Interviewer: The target is a DUF4440 domain-containing protein, with this sequence: MTYKYLSLFILVFNLSLFSAQTLERTLEIKVKALDSLMQTNNPNILNLLAKDVSFGHSNGWIQNIDDFKKDIISKKIDYKSVKQTALKEFKTYKKTASIRRIVHVIGTYKSYDFTMDLSVLEIWIKKAGDWKLWSRQSVEIKN

The starting minibinder is: SLSSSDYTPEEEAQFQALERQFDRVDARIHRVQRRSDPGSDDAKREKKRLWREQEEIIKKMQRV

Modelled complex:
């Protein structure tokens, strides 16, 4: 009897770890792609976004997908480097993931150079087997 | 982490190889953007080619 329950516990435990790592790898790829496509000003970045995505900024502005597309196409914001420097929190619930991370960004805004660290909260949703960024709040870290 | 307990050594090696390919293409795009002529037709064509290559790598990584 004891060996049966131990074997079942080990099997169930291993299955849970496998499932969690699979979700983490799949989402990790999308997060890596987000930073890369932003850094390279790749218009395919729109394919990573939910249609109703919102980007919150430190000043309270909520940027929608149309605003984001306009700013990227016009080069109003031109990212030269987007690097994650820390992962602070990663948790999932069903088809939703919450990620807190630090991102070091270098670029230009209306031709003025900037360098800053951002504390970001990202909410990702899984739609039809694909992770899409649903919401992101950025706050500048003053050091 | 994605330690050996959840993936075969071959699967882990394949994923890591694709990740290195992704990073190399990303670096090439970044270099195109630093050229003296980043808005030229040649630079734009090269970026589009590299963007397509990156998208294919992402698809391969998702299938591992």
């Amino acid at each position: 009897m004891t060996y049966k329950y131990l074997s079942l516990f080990i099997l169930v435990f291993n299955l849970s770890l496998f499932s969690a790592q699979t979700l983490e790898r799949t989402l990790e790829i999308k997060v890596k792609a987000l930073d890369s496509l932003m850094q390279t000003n790749n218009p395919n970045i729109l394919n990573l976004l939910a249609k109703d995505v919102s980007f919150g900024h430190s000043n309270g502005w909520i940027q929608n997908i149309d605003d984001f597309k306009k700013d990227i196409i016009s080069k109003k914001i031109d990212y030269k480097s987007v690097k994650q420097t820390a992962l602070k929190e990663f948790k999932t619930y069903k088809k939703t993931a919450s990620i807190r991370r630090i991102v070091h960004v270098i670029g230009t805004y209306k031709s003025y150079d900037f360098t800053m660290d951002l504390s970001v909260l990202e909410i990702w949703i899984k739609k039809a087997g694909d992770w899409k960024l649903w919401s992101r709040q950025s706050v500048e870290i003053k050091n | 982490s994605l330690s050996s307990s959840d993936y075969t050594p071959e699967e882990e090696a394949q994923f890591q190889a694709l990740e290195r390919q992704f990073d190399r293409v990303d670096a090439r795009i970044h270099r195109v953007q630093r050229r003296s002529d980043p808005g030229s037709d040649d630079a734009k064509r090269e970026k589009k080619r590299l963007w397509r290559e990156q998208e294919e790598i992402i698809k391969k990584m998702q299938r591992v």

Designer: All structures and binding outcomes here are computed predictions, not assay measurements.

Interviewer: How does the first candidate fare, with Ser5Gly and Asp6Tyr in the binder's N-terminal loop?

Designer: Neither old residue has reliable contacts, since the starting binder cannot be placed with confidence. The candidate is superior by the score and becomes the running best. Tyr6 rests against target Leu17 and Gln21, hydrogen-bonding to the latter through its backbone, while Gly5 grazes Gln21. The added packing may help, but either substitution could be responsible.

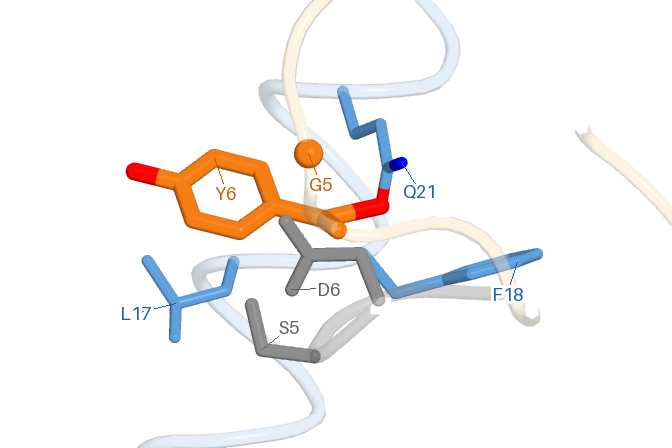
Ser5Gly and Asp6Tyr, with old side chains gray, new orange, and target Leu17, Phe18 and Gln21 blue. Here and below, any dashes link polar atoms that lie close in one sampled model; the text follows the consensus of the predictions, so the two can differ.

Interviewer: What about Glu55Trp, in the binder's second helix?

Designer: Glu55 only brushes target Asn44. By the score this candidate is far superior, and it takes over as the running best. Trp55 lies against target Leu37, Asn44, Asn47 and Leu48. Its broad ring probably covers the leucines as a charged glutamate cannot. Elsewhere, binder Met61 meets target Lys32, and binder Asp26 loses a hydrogen bond to target Ser36.

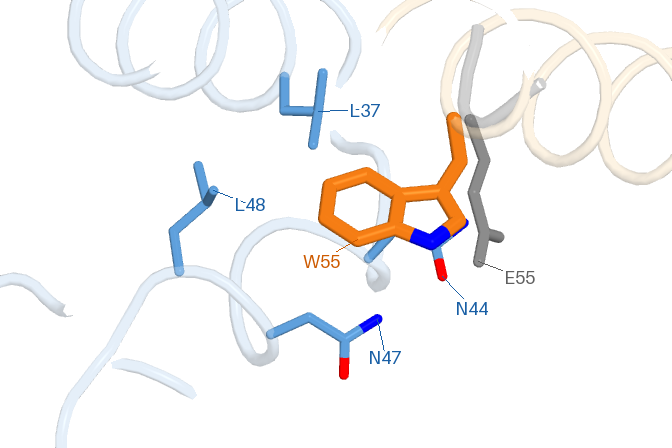
Glu55Trp with target Leu37, Asn44, Asn47 and Leu48.

Interviewer: And Tyr6Ile together with Gln33Asn, in the first helix?

Designer: In the running best, Tyr6 touches target Thr22 and Gln33 hydrogen-bonds to target Asn41. The score is about level, so neither substitution is kept. Ile6 sits against target Gln21, while the shorter Asn33 finds no lasting partner. The original contacts appear dispensable.

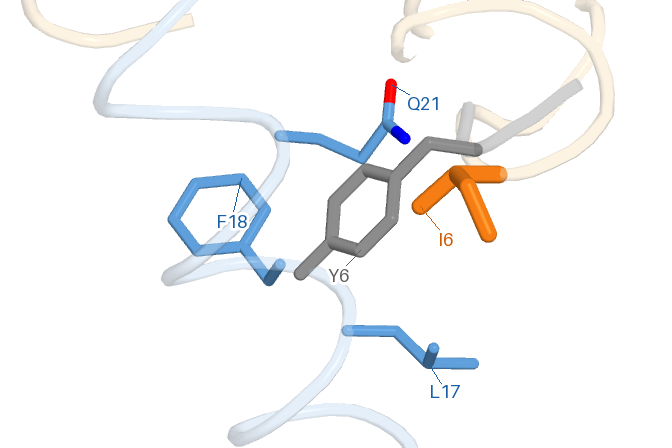
Tyr6Ile with target Leu17, Phe18 and Gln21, the old binder overlaid on the new pose.

Interviewer: What does Trp55His do?

Designer: It replaces the ring covering target Leu37, Asn44, Asn47 and Leu48. The result is far inferior by the score, and Trp55 stays. The binder no longer has a dependable placement. Histidine is aromatic too, but presumably too small and polar for this patch.

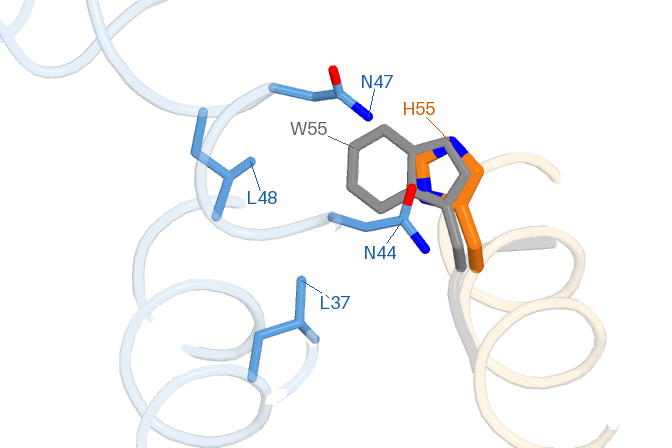
Trp55His overlaid on the earlier pose, with target Leu37, Asn44, Asn47 and Leu48.

Interviewer: How about Ser4Asn, in the loop?

Designer: Ser4 has no consistent contact with the target. The candidate roughly ties with the running best, which stands. Asn4 is equally unengaged, which may explain the tie, although binder Tyr7 gains packing with target Gln21 and binder Gln33 hydrogen-bonds to target Thr40's backbone.

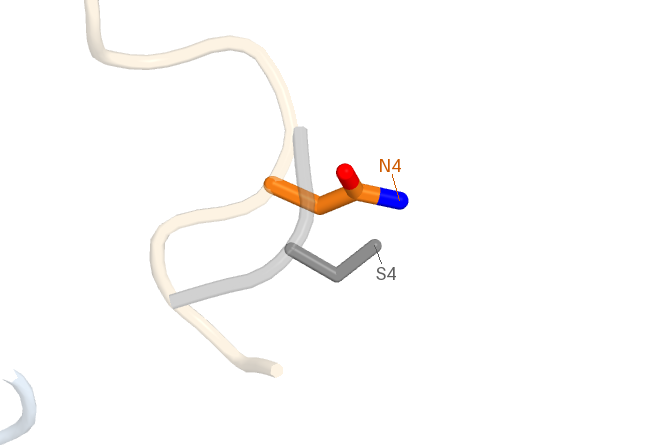
Ser4Asn, with no target residue near enough to draw.

Interviewer: And Tyr6Ile alone?

Designer: Tyr6 leans on target Thr22. The score hardly moves, and tyrosine remains. Ile6 makes no persistent contact, while binder Gln33 again reaches target Thr40's backbone. This suggests the ring is not essential here.

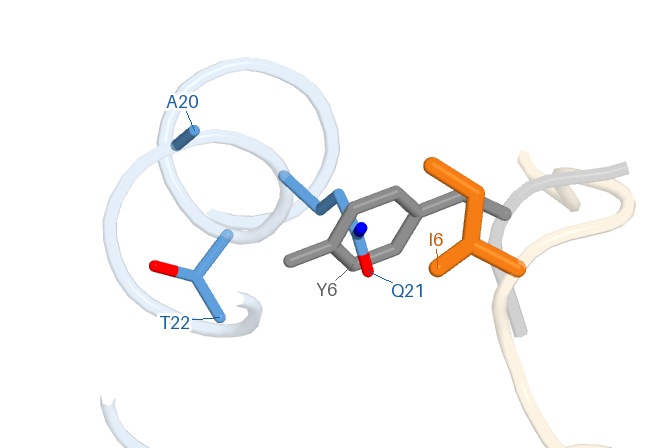
Tyr6Ile with target Ala20, Gln21 and Thr22.

Interviewer: What comes of Ser4Asn with Gln62Glu, late in the second helix?

Designer: Ser4 has no regular partner, and Gln62 hydrogen-bonds through its backbone to target Gln21. This pair is inferior by the score and is dropped. Asn4 now hydrogen-bonds to target Gln21, and Glu62 forms a salt bridge with target Lys30. Binder Gln33 trades target Asn41 for Thr40's backbone. Since Ser4Asn alone is neutral, Gln62Glu is the likelier cause, though the contacts do not explain why.

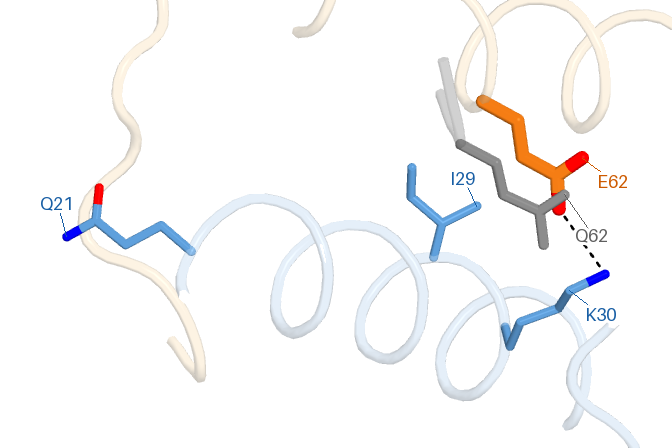
Gln62Glu with target Gln21, Ile29 and Lys30.

Interviewer: What about Leu2Asp in the loop, with Glu12Trp in the first helix?

Designer: Leu2 nestles against target Glu24, Leu87 and Phe90, and Glu12 makes a salt bridge with target Arg25. Inferior by the score, the candidate is set aside. Neither new residue holds a contact, and the binder shifts, meeting target Lys80 but losing links to target Lys32 and Asn41. Aspartate probably suits the largely hydrophobic patch poorly, and tryptophan cannot replace the charge pair, but their effects cannot be separated.

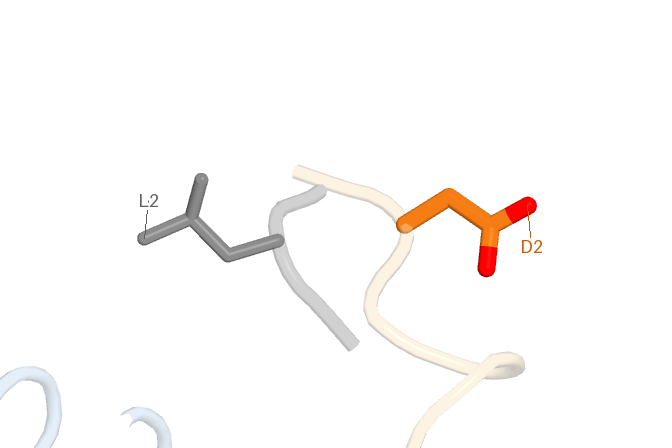
Leu2Asp, the old binder overlaid on the new pose, with no target residue near enough to draw.

Interviewer: And Gln33Asn alone?

Designer: Gln33 hydrogen-bonds to target Asn41. The score is essentially unchanged, so glutamine stays. Asn33, one methylene shorter, loses that bond, which apparently contributes little.

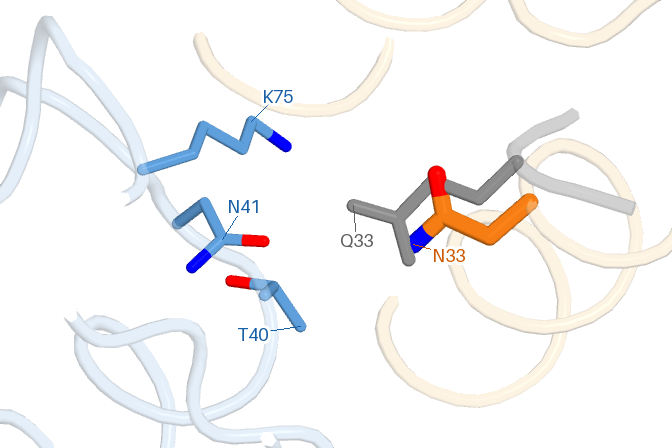
Gln33Asn with target Thr40, Asn41 and Lys75.

Interviewer: How does His30Trp fare, in the first helix?

Designer: His30 skims target Gln39, Thr40 and Lys80. The candidate comes out about even and is not adopted. Trp30 merely grazes Lys80, and binder Met61 leaves target Lys32. A large ring seems to add little without a surface to settle on.

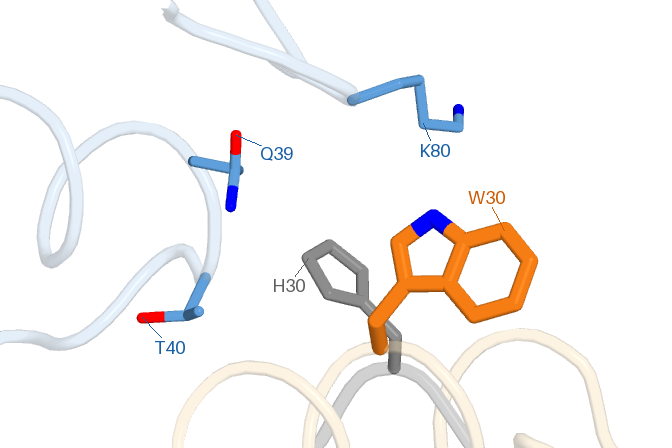
His30Trp with target Gln39, Thr40 and Lys80.

Interviewer: What about Asp26Thr, one helical turn earlier?

Designer: Asp26 hydrogen-bonds to target Gln39. This substitution is superior by the score and gives a new running best. Thr26 only lightly touches target Ser36 and Thr40, but binder Glu19 gains packing and a salt bridge with target Lys32, and binder His30 now hydrogen-bonds to Gln39. Binder Ile58 and Met61 lose packing with target Leu37 and Lys32, respectively. The benefit may be indirect, with removal of the charge letting neighbours settle differently.

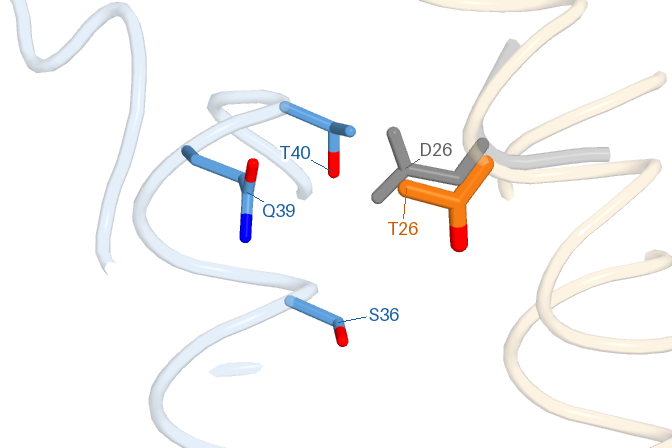
Asp26Thr with target Ser36, Gln39 and Thr40.

Interviewer: How do Tyr6Ile and Gln33Asn behave on this background?

Designer: Here Tyr6 touches target Thr22 and hydrogen-bonds to target Ala20's backbone, while Gln33 bonds to target Asn41 and Thr40's backbone. The score is about level, leaving the running best in place. Ile6 keeps the Thr22 contact, Asn33 has no stable partner, and binder Gln54 leaves target Leu37. Those hydrogen bonds look optional.

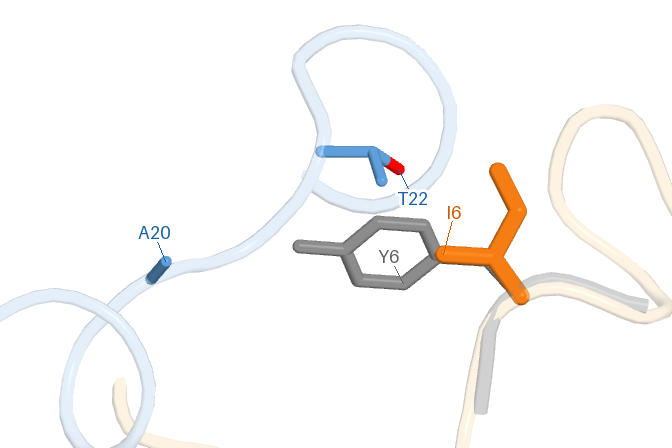
Tyr6Ile with target Ala20 and Thr22.

Interviewer: And Tyr7Phe in the loop, with Phe15Thr in the first helix?

Designer: Tyr7 lies against target Thr22 and Arg25, hydrogen-bonding to Thr22's side chain and backbone. Phe15 covers target Arg25 and Ile29. By the score the pair is inferior, and it is discarded. Phe7 keeps the packing and a hydrogen bond through its own backbone, but Thr15 reaches only Ile29. The binder shifts and its Leu2 leaves its patch, although its Glu19 gains a salt bridge with target Arg25. Losing the hydroxyl, the Phe15 ring or both may unsettle this end of the interface.

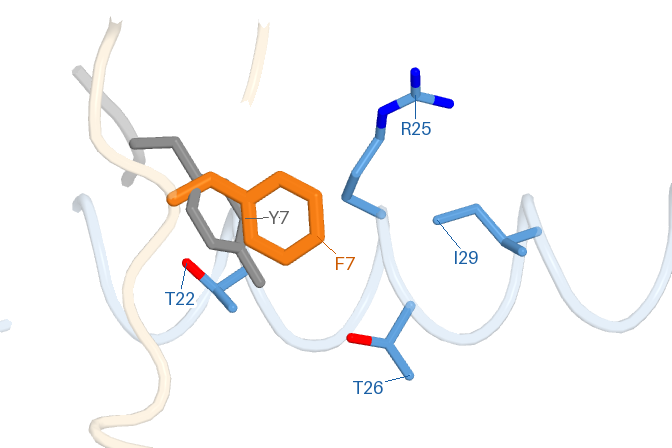
Tyr7Phe with target Thr22, Arg25, Thr26 and Ile29, the old binder overlaid on the new pose.

Interviewer: What happens with Ser4Asn plus Phe22Leu, in the first helix?

Designer: Ser4 is still unengaged, while Phe22 spans target Lys32 and Ser36. The outcome is a near tie, and neither is kept. Asn4 stays free, and Leu22 retains only Ser36. Binder Asp23 loses its salt bridge to target Lys32, but binder Phe15 reaches that lysine and binder Thr26 settles against target Gln39 and Thr40. Gains and losses may cancel.

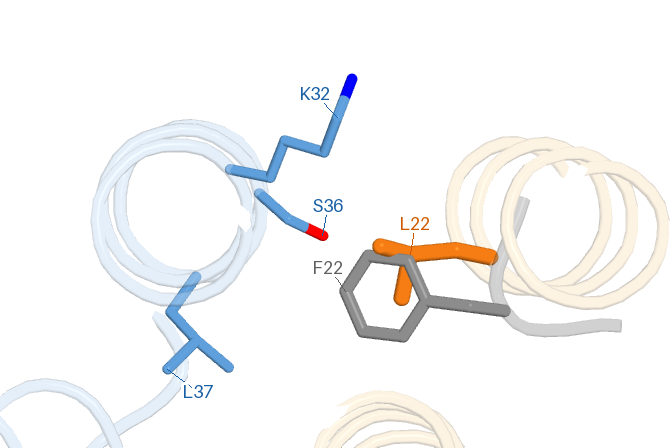
Phe22Leu with target Lys32, Ser36 and Leu37.

Interviewer: And Ser4Asn with His30Val?

Designer: Ser4 lacks a partner, whereas His30 both rests against and hydrogen-bonds to target Gln39. The score is comparable, so the running best holds. Asn4 adds no lasting contact, Val30 keeps the packing without the bond, and binder Gln33 loses its bond to target Asn41. Histidine's polar ring seems unnecessary.

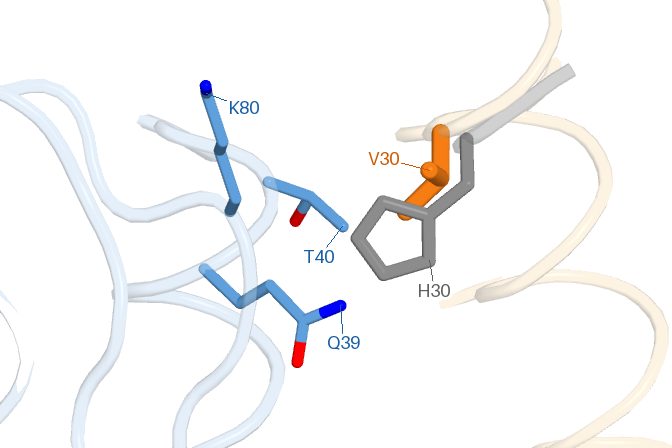
His30Val with target Gln39, Thr40 and Lys80.

Interviewer: What about Tyr6Ile with Ile29Val, in the first helix?

Designer: Tyr6 contacts target Ala20 and Thr22, and binder Ile29 touches target Thr40. The score shows little difference, and the pair is not carried forward. Ile6 has no steady partner, while Val29 still reaches Thr40, so the smaller branched side chain apparently suffices.

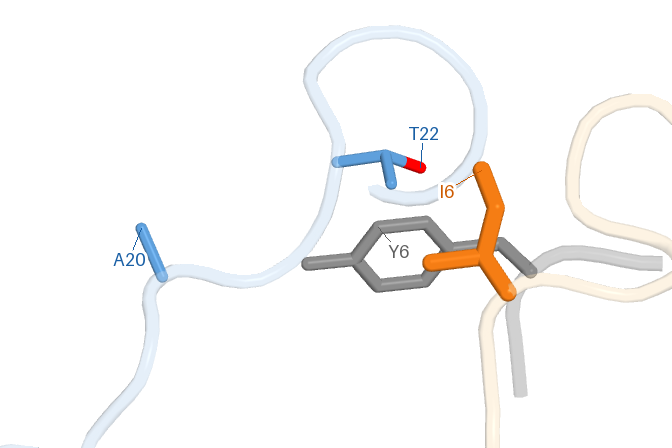
Tyr6Ile with target Ala20 and Thr22.

Interviewer: Which design is best overall?

Designer: The one carrying Ser5Gly, Asp6Tyr, Asp26Thr and Glu55Trp. It is far superior to the start by the score, and its interface is predicted with confidence. Its sequence is: SLSSGYYTPEEEAQFQALERQFDRVTARIHRVQRRSDPGSDDAKREKKRLWREQWEIIKKMQRV

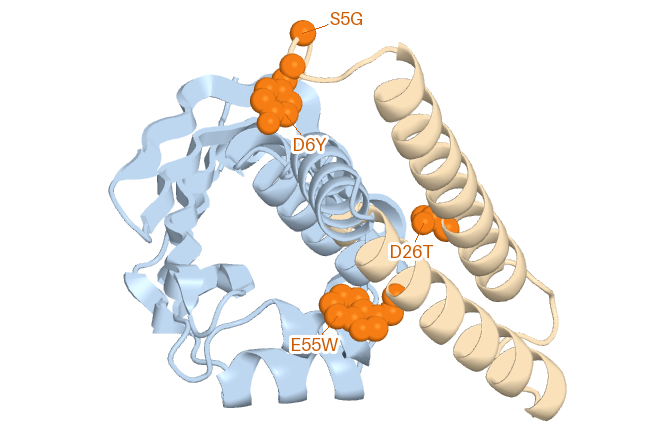
The whole final complex, target pale blue and binder pale orange, with side chains that differ from the start as orange spheres.

Interviewer: What does this target want from a binder?

Designer: Most clearly, the predictions favor a large, mostly nonpolar ring at binder position 55, where tryptophan covers target Leu37 and Leu48. They also favor neutral threonine over aspartate at position 26. Binder Trp51, Gln54 and Ile58 extend the modelled interface along the second helix, though no substitution tests them.

On evidence from paired substitutions only, they favor keeping the binder's hydrophobic Leu2 against target Leu87 and Phe90, its hydrogen-bonding Tyr7 at target Thr22, and its acidic Glu12 and aromatic Phe15 at target Arg25. Binder positions 4, 6, 22, 29, 30 and 33 look more tolerant, although the first gain comes with replacing Ser5 and Asp6 together.

For predicted binding, avoid glutamate or histidine at 55, the combinations that strip those N-terminal contacts, and probably glutamate at 62, despite its salt bridge.